Mutating a minibinder against 5-formyltetrahydrofolate cyclo-ligase

The target is 5-formyltetrahydrofolate cyclo-ligase, an enzyme of folate metabolism.

Target sequence: MAAPHPFPGSAAGPPADAPSIPDPGIPDPGIPDLHSLKAGARRAALAARAAAADPAHGARLAAHVLREAPPPAGAVIGGFWPMGDEIDPRPLLEVLAARGYAIALPVTPPRGQPLGFRRWRPGEALARGPLGTRQPAAGEAMRPDWLLVPLLAFDRAGRRLGYGGGYYDRTLPLLPGAVPLGVAHAGQEMAEVPAGPEDFRLPRIATERGIVTCGEIG

Starting binder, 67 residues: SKEEVLERILAVFEELTEDPDNTEYYVLYQNIKGDLTPEELVEFFRQVAEQTGNEELLELVEEFFAQ

In silico complex, binder last:
């Protein structure tokens, strides 16, 4: 409902303290808004991810996480099924499953809703979800305690650039006891990710080179 | 031909995703395109057409399946 208020039209010029909502007839100076900055950054981040991708990175990521940032005993693990050039979390998920952790993968809801998670064991079939995604074909709904969070880009302040659907930003606040861990190829780091106040920040991000602790700013 | 219709689908989709509001579909396309058969990919485009209200894209999707 409270979408941004861009609308064309004509009107007298705004008062000096008027909101930045376009007054009809006032030229836009061409300064990109946050939404447009994120769109451009996503395209650049896709290229950077493709350049950074390496099938060996998933096993290296797993080694770093298991050594330096393991989930607590008994946690329910929220994973994901890798798409495209995403860093592959499956080597980590397989070890965690072998150690007795319950694994759940996302179930994609209609747009605007938070993700659900469904129990999945390595080797179980996946079904097509909306927009070509993959999700567990069956299994009980679960509430993860420790989540792997995919992303297109990250910075050292813990800002992340997601895919544009906002699913993890809507999901993480509903799981306040859960520990999120961003996962990415190291080459997906950028100096500063464009972010707004509604974007969830990550305390840590794991890559094939190690664990980045984001928290110099709190 | 199905190939010709798919090329036109891709052209309309590229234009559609130049709009920043639709960048998420471009990102998702890049993630999934290597994992789908042509028919599955066109079904992805149907879902995009429905979510964006793009009638031209929807008509091309229907044309693809009618071939």
């Amino acid at each position: 409902m409270a979408a941004p208020h861009p609308f064309p039209g004509s009107a007298a010029g705004p008062p000096a303290d008027a909101p930045s909502i376009p007054d009809p007839g006032i030229p836009d100076p061409g300064i990109p808004d946050l939404h447009s900055l994120k769109a451009g950054a996503r395209r650049a981040a896709l290229a950077a991810r493709a350049a950074a991708a390496d099938p060996a990175h998933g096993a290296r990521l797993a080694a770093h996480v298991l050594r330096e940032a393991p989930p607590p005993a008994g946690a329910v693990i929220g994973g994901f099924w890798p798409m495209g050039d995403e860093i592959d979390p499956r080597p980590l998920l397989e070890v965690l499953a072998a150690r007795g952790y319950a694994i759940a993968l996302p179930v994609t809801p209609p747009r605007g809703q938070p993700l659900g998670f469904r129990r999945w064991r390595p080797g179980e079939a996946l079904a097509r979800g909306p927009l070509g995604t993959r999700q567990p074909a069956a299994g009980e709904a679960m509430r993860p305690d420790w989540l792997l969070v995919p992303l297109l880009a990250f910075d050292r302040a813990g800002r992340r650039l997601g895919y544009g659907g906002g699913y993890y930003d809507r999901t993480l606040p509903l799981l306040p006891g859960a520990v999120p861990l961003g996962v990415a190829h190291a080459g997906q780091e950028m100096a500063e990710v464009p972010a707004g106040p509604e974007d969830f920040r990550l305390p840590r991000i794991a890559t094939e080179r190690g664990i980045v602790t984001c928290g110099e700013i709190g | 031909s199905k190939e010709e219709v798919l090329e036109r689908i891709l052209a309309v989709f590229e234009e559609l995703t130049e709009d920043p509001d639709n960048t998420e579909y471009y990102v998702l396309y890049q993630n999934i395109k290597g994992d789908l058969t042509p028919e599955e990919l066109v079904e992805f485009f149907r879902q995009v057409a429905e979510q964006t209200g793009n009638e031209e894209l929807l008509e091309l999707v229907e044309e693809f399946f009618a071939q």

The site on the target combines a helical face (His35 to Arg49), strand residues (Arg128, Arg134, Leu152) and loops bearing Met83, Arg111, Leu131 and Tyr163. The binder meets it mainly through helix 2, with help from helix 3 and from the end of helix 1 and its following loop.

Each mutant is made from the best design so far and compared with it, and all mutations are in the binder. Every structure, gain, loss and neutral result here is computed rather than measured.

1. V27E and N31M alter helix 2, and F44N helix 3. Binder Val27 nestles among target Arg42, Leu46, Leu152 and Tyr163, Asn31 hydrogen-bonds to target Arg49 and Gly84, and Phe44 rests on target Leu131. The model suggests that these mutations leave affinity far lower. No reliable complex emerges, plausibly because polar groups replace two hydrophobic contacts.

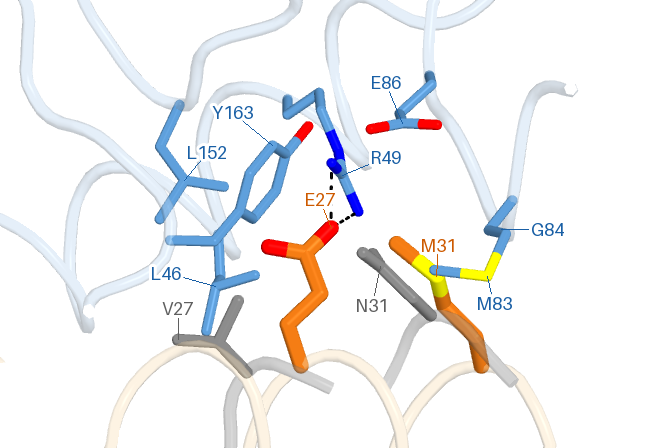
N31M and V27E near target Leu46, Arg49, Met83 and Tyr163, with old side chains gray, new ones orange and target residues blue. Only one of the repeated predictions is pictured each time, with dashes for its possible hydrogen bonds; only those that persist from model to model count as bonds in the text.

2. Q30E, D35E and Q51L change residues that respectively touch target Leu46, form salt bridges with target Arg128 and Arg134, and lean on target Arg111. Predicted affinity is essentially unaltered. Binder Glu30 still meets Leu46, Glu35 keeps only the Arg134 bridge, and Leu51 finds target Leu131, so small gains and losses may cancel. The starting design is retained.

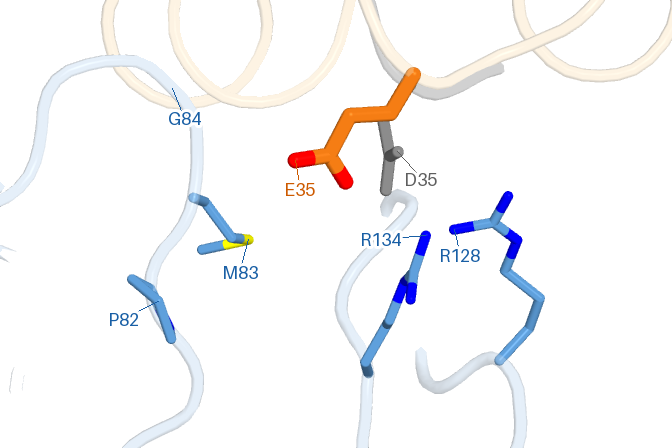
D35E with target Met83, Gly84, Arg128 and Arg134.

3. A11P lies in helix 1, off the interface, while L28Q and N31T lie in helix 2. Binder Leu28 touches target Met83 and Leu131, and Asn31 meets target Arg49, Met83 and Gly84. As modeled, the combination appears to enhance binding. Binder Gln28 hydrogen-bonds to the Leu131 backbone, and Thr31 keeps the Arg49 bond while reaching target Tyr163, although binder Asp35 loses its salt bridges. Satisfying a backbone polar group may help, but no mutation is tested alone. All three are carried forward.

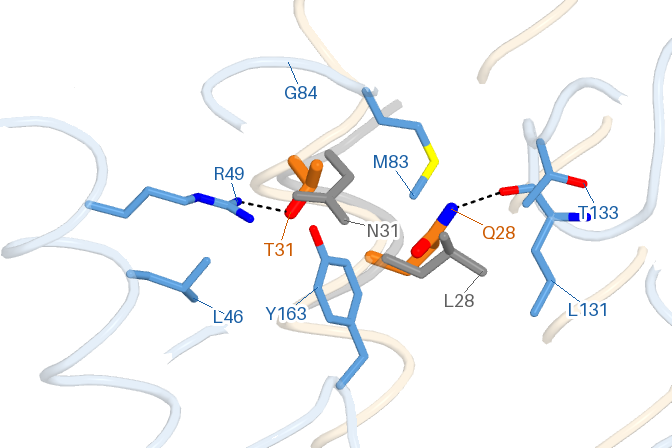
N31T and L28Q with target Arg49, Met83, Leu131 and Tyr163.

4. D21N, E24R and Y26R replace a loop aspartate bonded to target His35, a glutamate paired with target Arg111, and a tyrosine lying across target Arg43 and Leu46. The computed verdict is strongly destabilizing for binding. The binder cannot be placed with confidence, and repulsion between its new arginines and the target's is a likely cause.

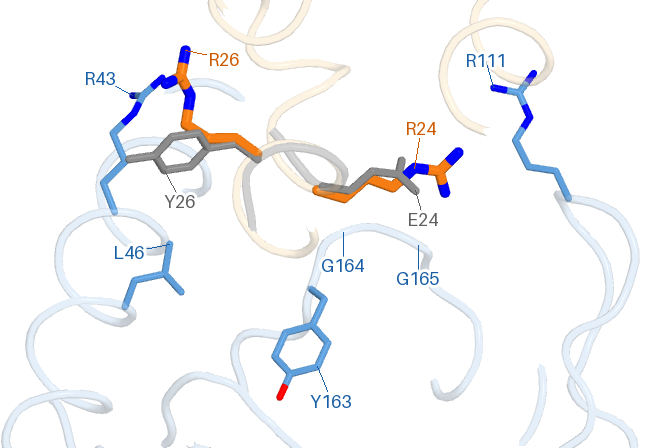
E24R and Y26R with target Arg43, Leu46 and Arg111.

5. Q28S, L36V and Q47N shorten two glutamines bonded to the backbone of target Leu131 and a loop leucine that grazes target Arg128. The model suggests lower affinity. Binder Ser28 hardly reaches the target, and Asn47 bonds to target Pro130 instead. The shorter side chains seem unable to hold the Leu131 backbone.

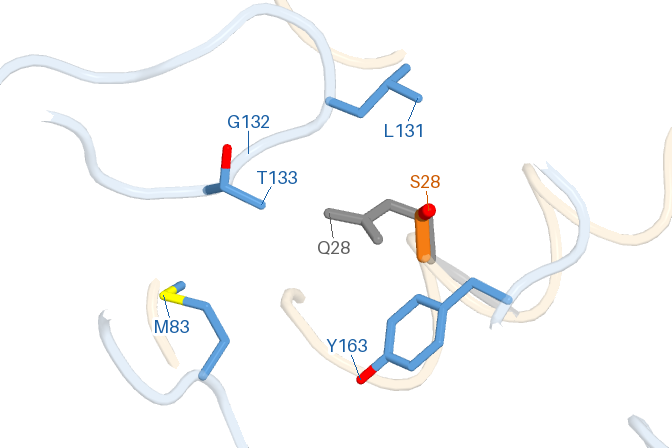
Q28S with target Met83, Leu131 and Tyr163.

6. E24D, L36N and Q47I affect, in order, the salt bridge to target Arg111, the faint contact with Arg128 and a bond to the Leu131 backbone. Affinity is predicted to stay about level. Binder Asp24 preserves the bridge, Ile47 touches target Pro130, and Asn36 bonds to target Gly132 and Arg134, perhaps offsetting the lost bond. The mutations are not kept.

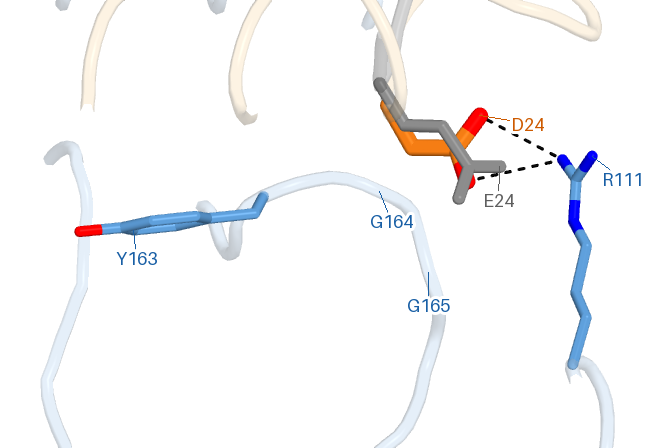
E24D with target Arg111, Gly164 and Gly165.

7. E24D, V27I and Q28W all fall in helix 2, where the old residues respectively meet target Arg111, the pocket around Leu46, and Met83 and Leu131. Modeled binding appears largely unaffected. The salt bridge survives, binder Ile27 fits the pocket, and Trp28 spreads to target Thr133 and Tyr163. Its ring NH probably stands in for the glutamine amide, since the Leu131 backbone bond persists. The best design so far is unchanged.

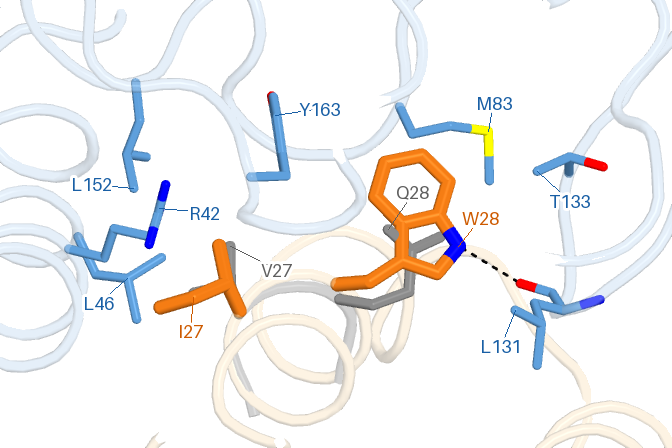
V27I and Q28W with target Leu46, Met83, Leu131 and Tyr163.

8. E24N, L36V and Q47K revisit the binder's contacts with target Arg111, Arg128 and Leu131. The computed effect on binding is severely destabilizing. The binder settles differently, with all three new residues making only glancing contact. Losing the acid opposite Arg111 and adding a positive charge near an arginine-rich site may both contribute.

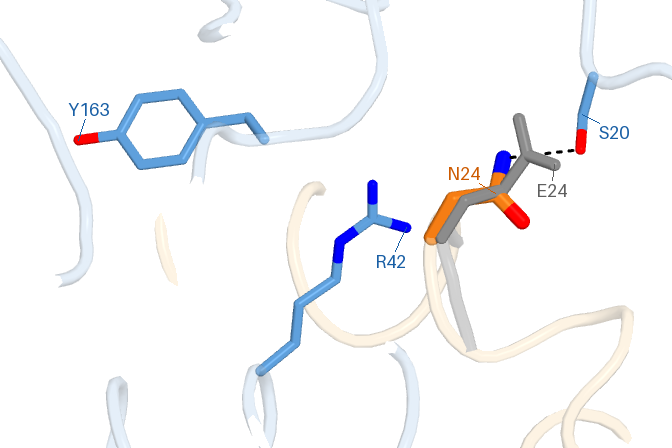
E24N with target Ser20, Arg42 and Tyr163, the old binder overlaid on the new pose.

9. D21Q, Q28L and T31H replace residues hydrogen-bonded to target His35, Leu131 and Arg49, respectively. The model puts affinity lower than before. Binder His31 keeps the Arg49 bond and gains neighbors, but Gln21 disengages and Leu28 touches Leu131 without bonding to it. The lost hydrogen bonds probably outweigh the added contact.

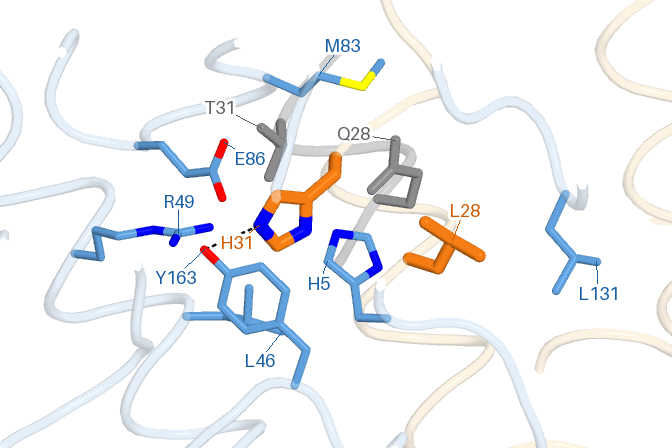
T31H and Q28L with target Arg49, Met83, Glu86 and Leu131.

10. P20H, Y26Q and F44W change a loop proline brushing target His35, the tyrosine on target Arg43 and Leu46, and the phenylalanine on target Leu131. Predicted affinity is badly compromised. Binder His20 and Trp44 engage His35 and Leu131, but Gln26 finds no lasting partner, and binder Thr17, Asp21 and Thr23 lose contacts. The grip on the target's helical face seems to loosen.

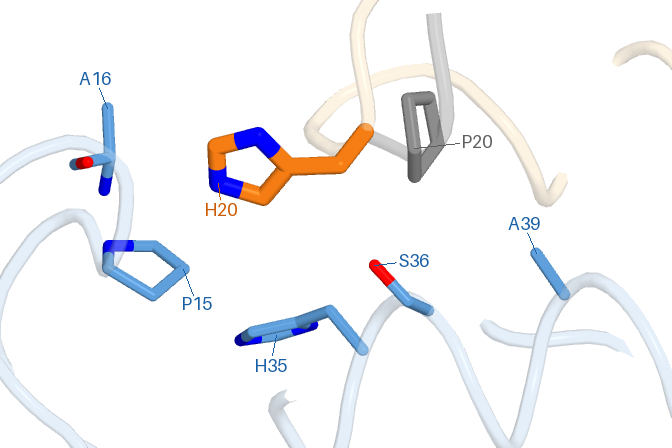
P20H with target His35, Ser36 and Ala39.

11. T23W, E24Y and F44Y replace the threonine against target Ala39 and Arg42, the acid paired with target Arg111, and the ring on target Leu131. In the model, they appear to impair binding. Binder Trp23 and Tyr44 keep the old partners, and Tyr24 lies broadly along the target's Tyr163 loop. That surface may not repay the loss of the salt bridge and of other residues' contacts with target Arg43.

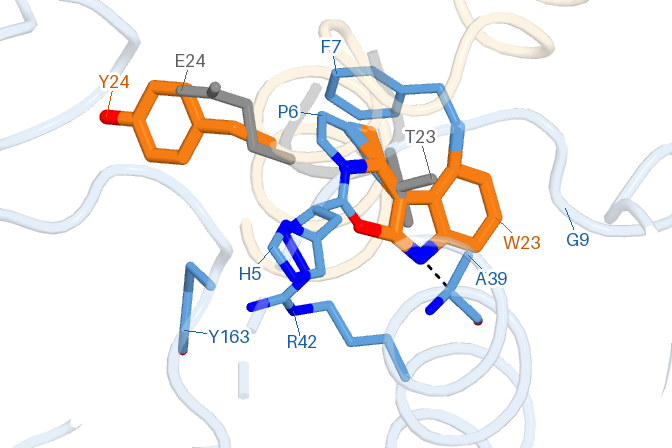
E24Y and T23W with target Ala39, Arg42 and Tyr163.

12. E18K, Y26K and V27F alter a helix 1 glutamate skimming target Arg43, the tyrosine on target Arg43 and Leu46, and the pocket valine. The predicted verdict is strongly destabilizing. Neither lysine holds a contact, and binder Phe27 misses target Leu152 and Tyr163. Repulsion from Arg43 plausibly compounds the poorer fit.

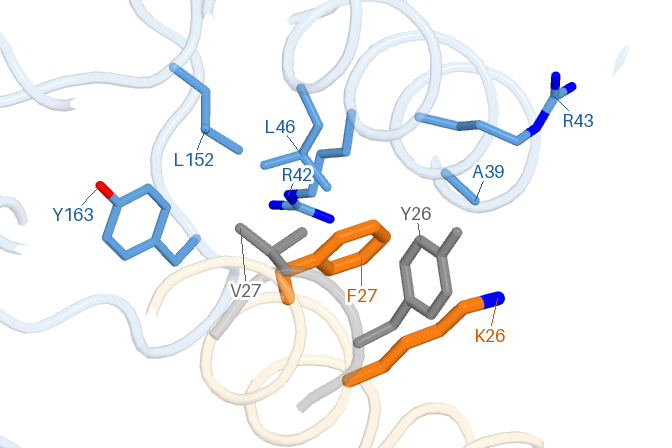
V27F and Y26K with target Arg42, Arg43, Leu46 and Leu152.

13. T17E, D35Y and E40D change residues that respectively bond to target Arg43, bond to the Gly84 backbone and pair with Arg128. The model suggests that affinity falls. Binder Glu17 and Asp40 form salt bridges with those arginines, while Tyr35 merely rests on Gly84. Contacts lost elsewhere, at binder Asp21, Gln47 and Gln51, may outweigh the added bridge.

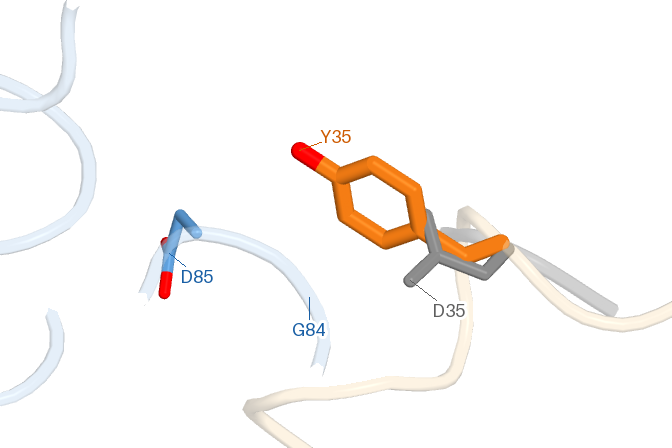
D35Y with target Gly84 and Asp85, the old binder overlaid on the new pose.

14. Y26Q, V27F and T31R replace the tyrosine and valine that flank target Leu46 and the threonine bonded to target Arg49. Expected affinity is roughly unaltered. The binder repositions, with its Gln26 disengaged, its Phe27 against the target helix and its Arg31 paired with target Glu86. That salt bridge, and another from binder Glu40 to target Arg134, may compensate for lost contacts. The mutant is not adopted.

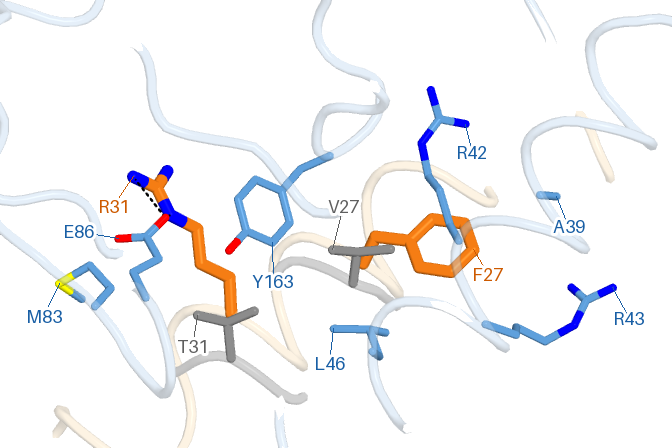
T31R and V27F with target Arg43, Leu46, Glu86 and Tyr163.

15. Q28E, E40N and F44L affect two residues engaging target Leu131 and, at position 40, the acid paired with target Arg128. As modeled, they appear to impair binding greatly. Binder Glu28 turns to target Arg111, Asn40 scarcely reaches Arg128, and Leu44 stays on Leu131. Neither Glu28 nor binder Gln47 now bonds to the Leu131 backbone, a likely cost alongside the missing Arg128 bridge.

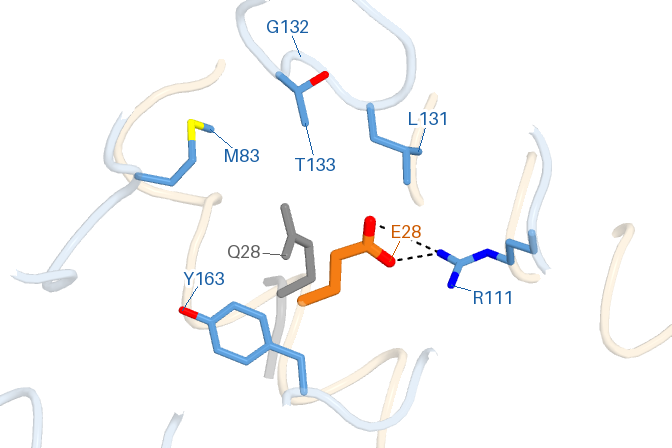
Q28E with target Met83, Arg111 and Leu131.

16. E18A, I32V and Q47E change one residue in each helix: a glutamate grazing target Arg43, an isoleucine on target Met83 and a glutamine bonded to target Leu131. The computed verdict is stabilizing for binding. Binder Ala18 stays peripheral, Val32 adds target Gly132, and Glu47 adds target Pro130 while keeping the backbone bond. Binder Thr31 also gains a backbone bond to target Gly84, which suggests closer seating. All three mutations are carried forward.

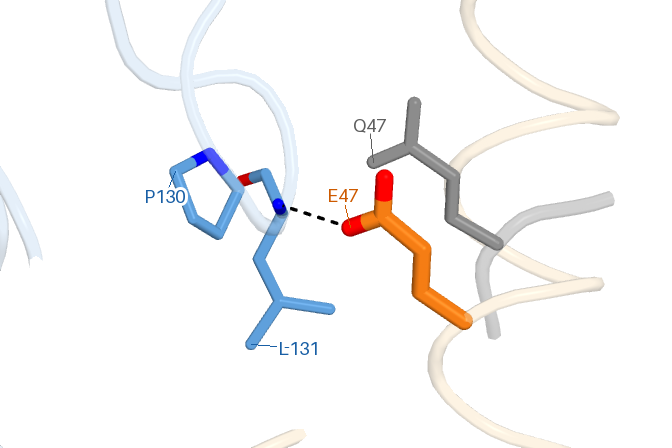
Q47E with target Pro130 and Leu131.

17. T17L, E40Q and F44Y replace the threonine whose backbone bonds to target Arg43, the glutamate now paired with target Arg134, and the ring on target Leu131. The model suggests weaker affinity. Binder Leu17 and Tyr44 preserve their contacts, but Gln40 only leans on target Arg128. The missing salt bridge is a plausible cause, though binder Pro20 also loses its bond to target His35.

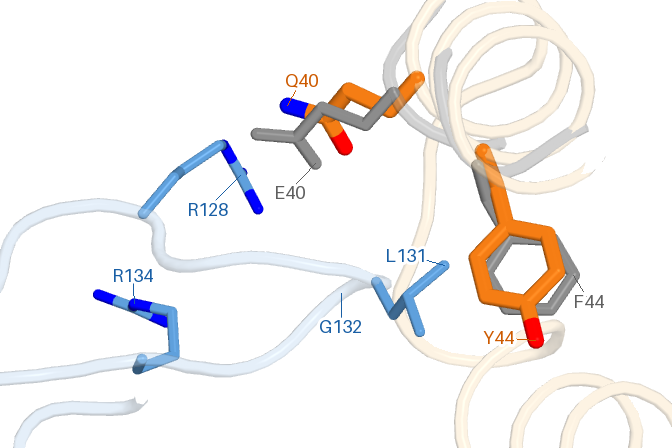
E40Q and F44Y with target Arg128, Leu131 and Arg134.

The best design overall is mutant 16, which carries A11P, E18A, L28Q, N31T, I32V and Q47E. It has a confidently modeled interface and is predicted to bind better than the start.

Final sequence: SKEEVLERILPVFEELTADPDNTEYYVQYQTVKGDLTPEELVEFFREVAEQTGNEELLELVEEFFAQ

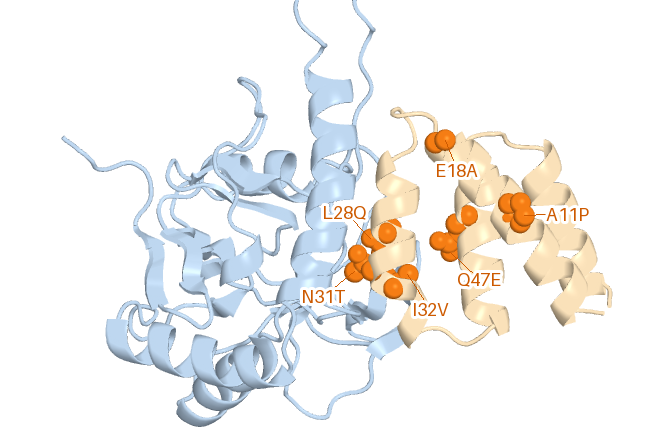
The final complex, with the target pale blue, the binder pale orange and side chains that differ from the start as orange spheres.

Against this target, the predictions favor a hydrophobic center bordered by acids, although each preference is inferred from grouped mutations. In binder helix 2, position 24 suits glutamate or aspartate opposite target Arg111, and position 27 suits valine or isoleucine in the Leu46 pocket. Position 28 does best with a side chain that can bond to the target's Leu131 backbone, such as glutamine or tryptophan. Threonine at 31 and valine at 32 fit beside target Met83. Tyrosine is favored at 26, its loss being tolerated only in a repositioned complex with new salt bridges.

Outside that helix, the predictions favor binder Asp21 near target His35, Glu40 near target Arg128 and Arg134, and Phe44 and Glu47 on target Leu131. They disfavor a charge in the valine's pocket, removal of the acids at 24 and 40, and positive residues facing the target's arginines. Larger side chains bring no predicted gain merely by touching more of the target.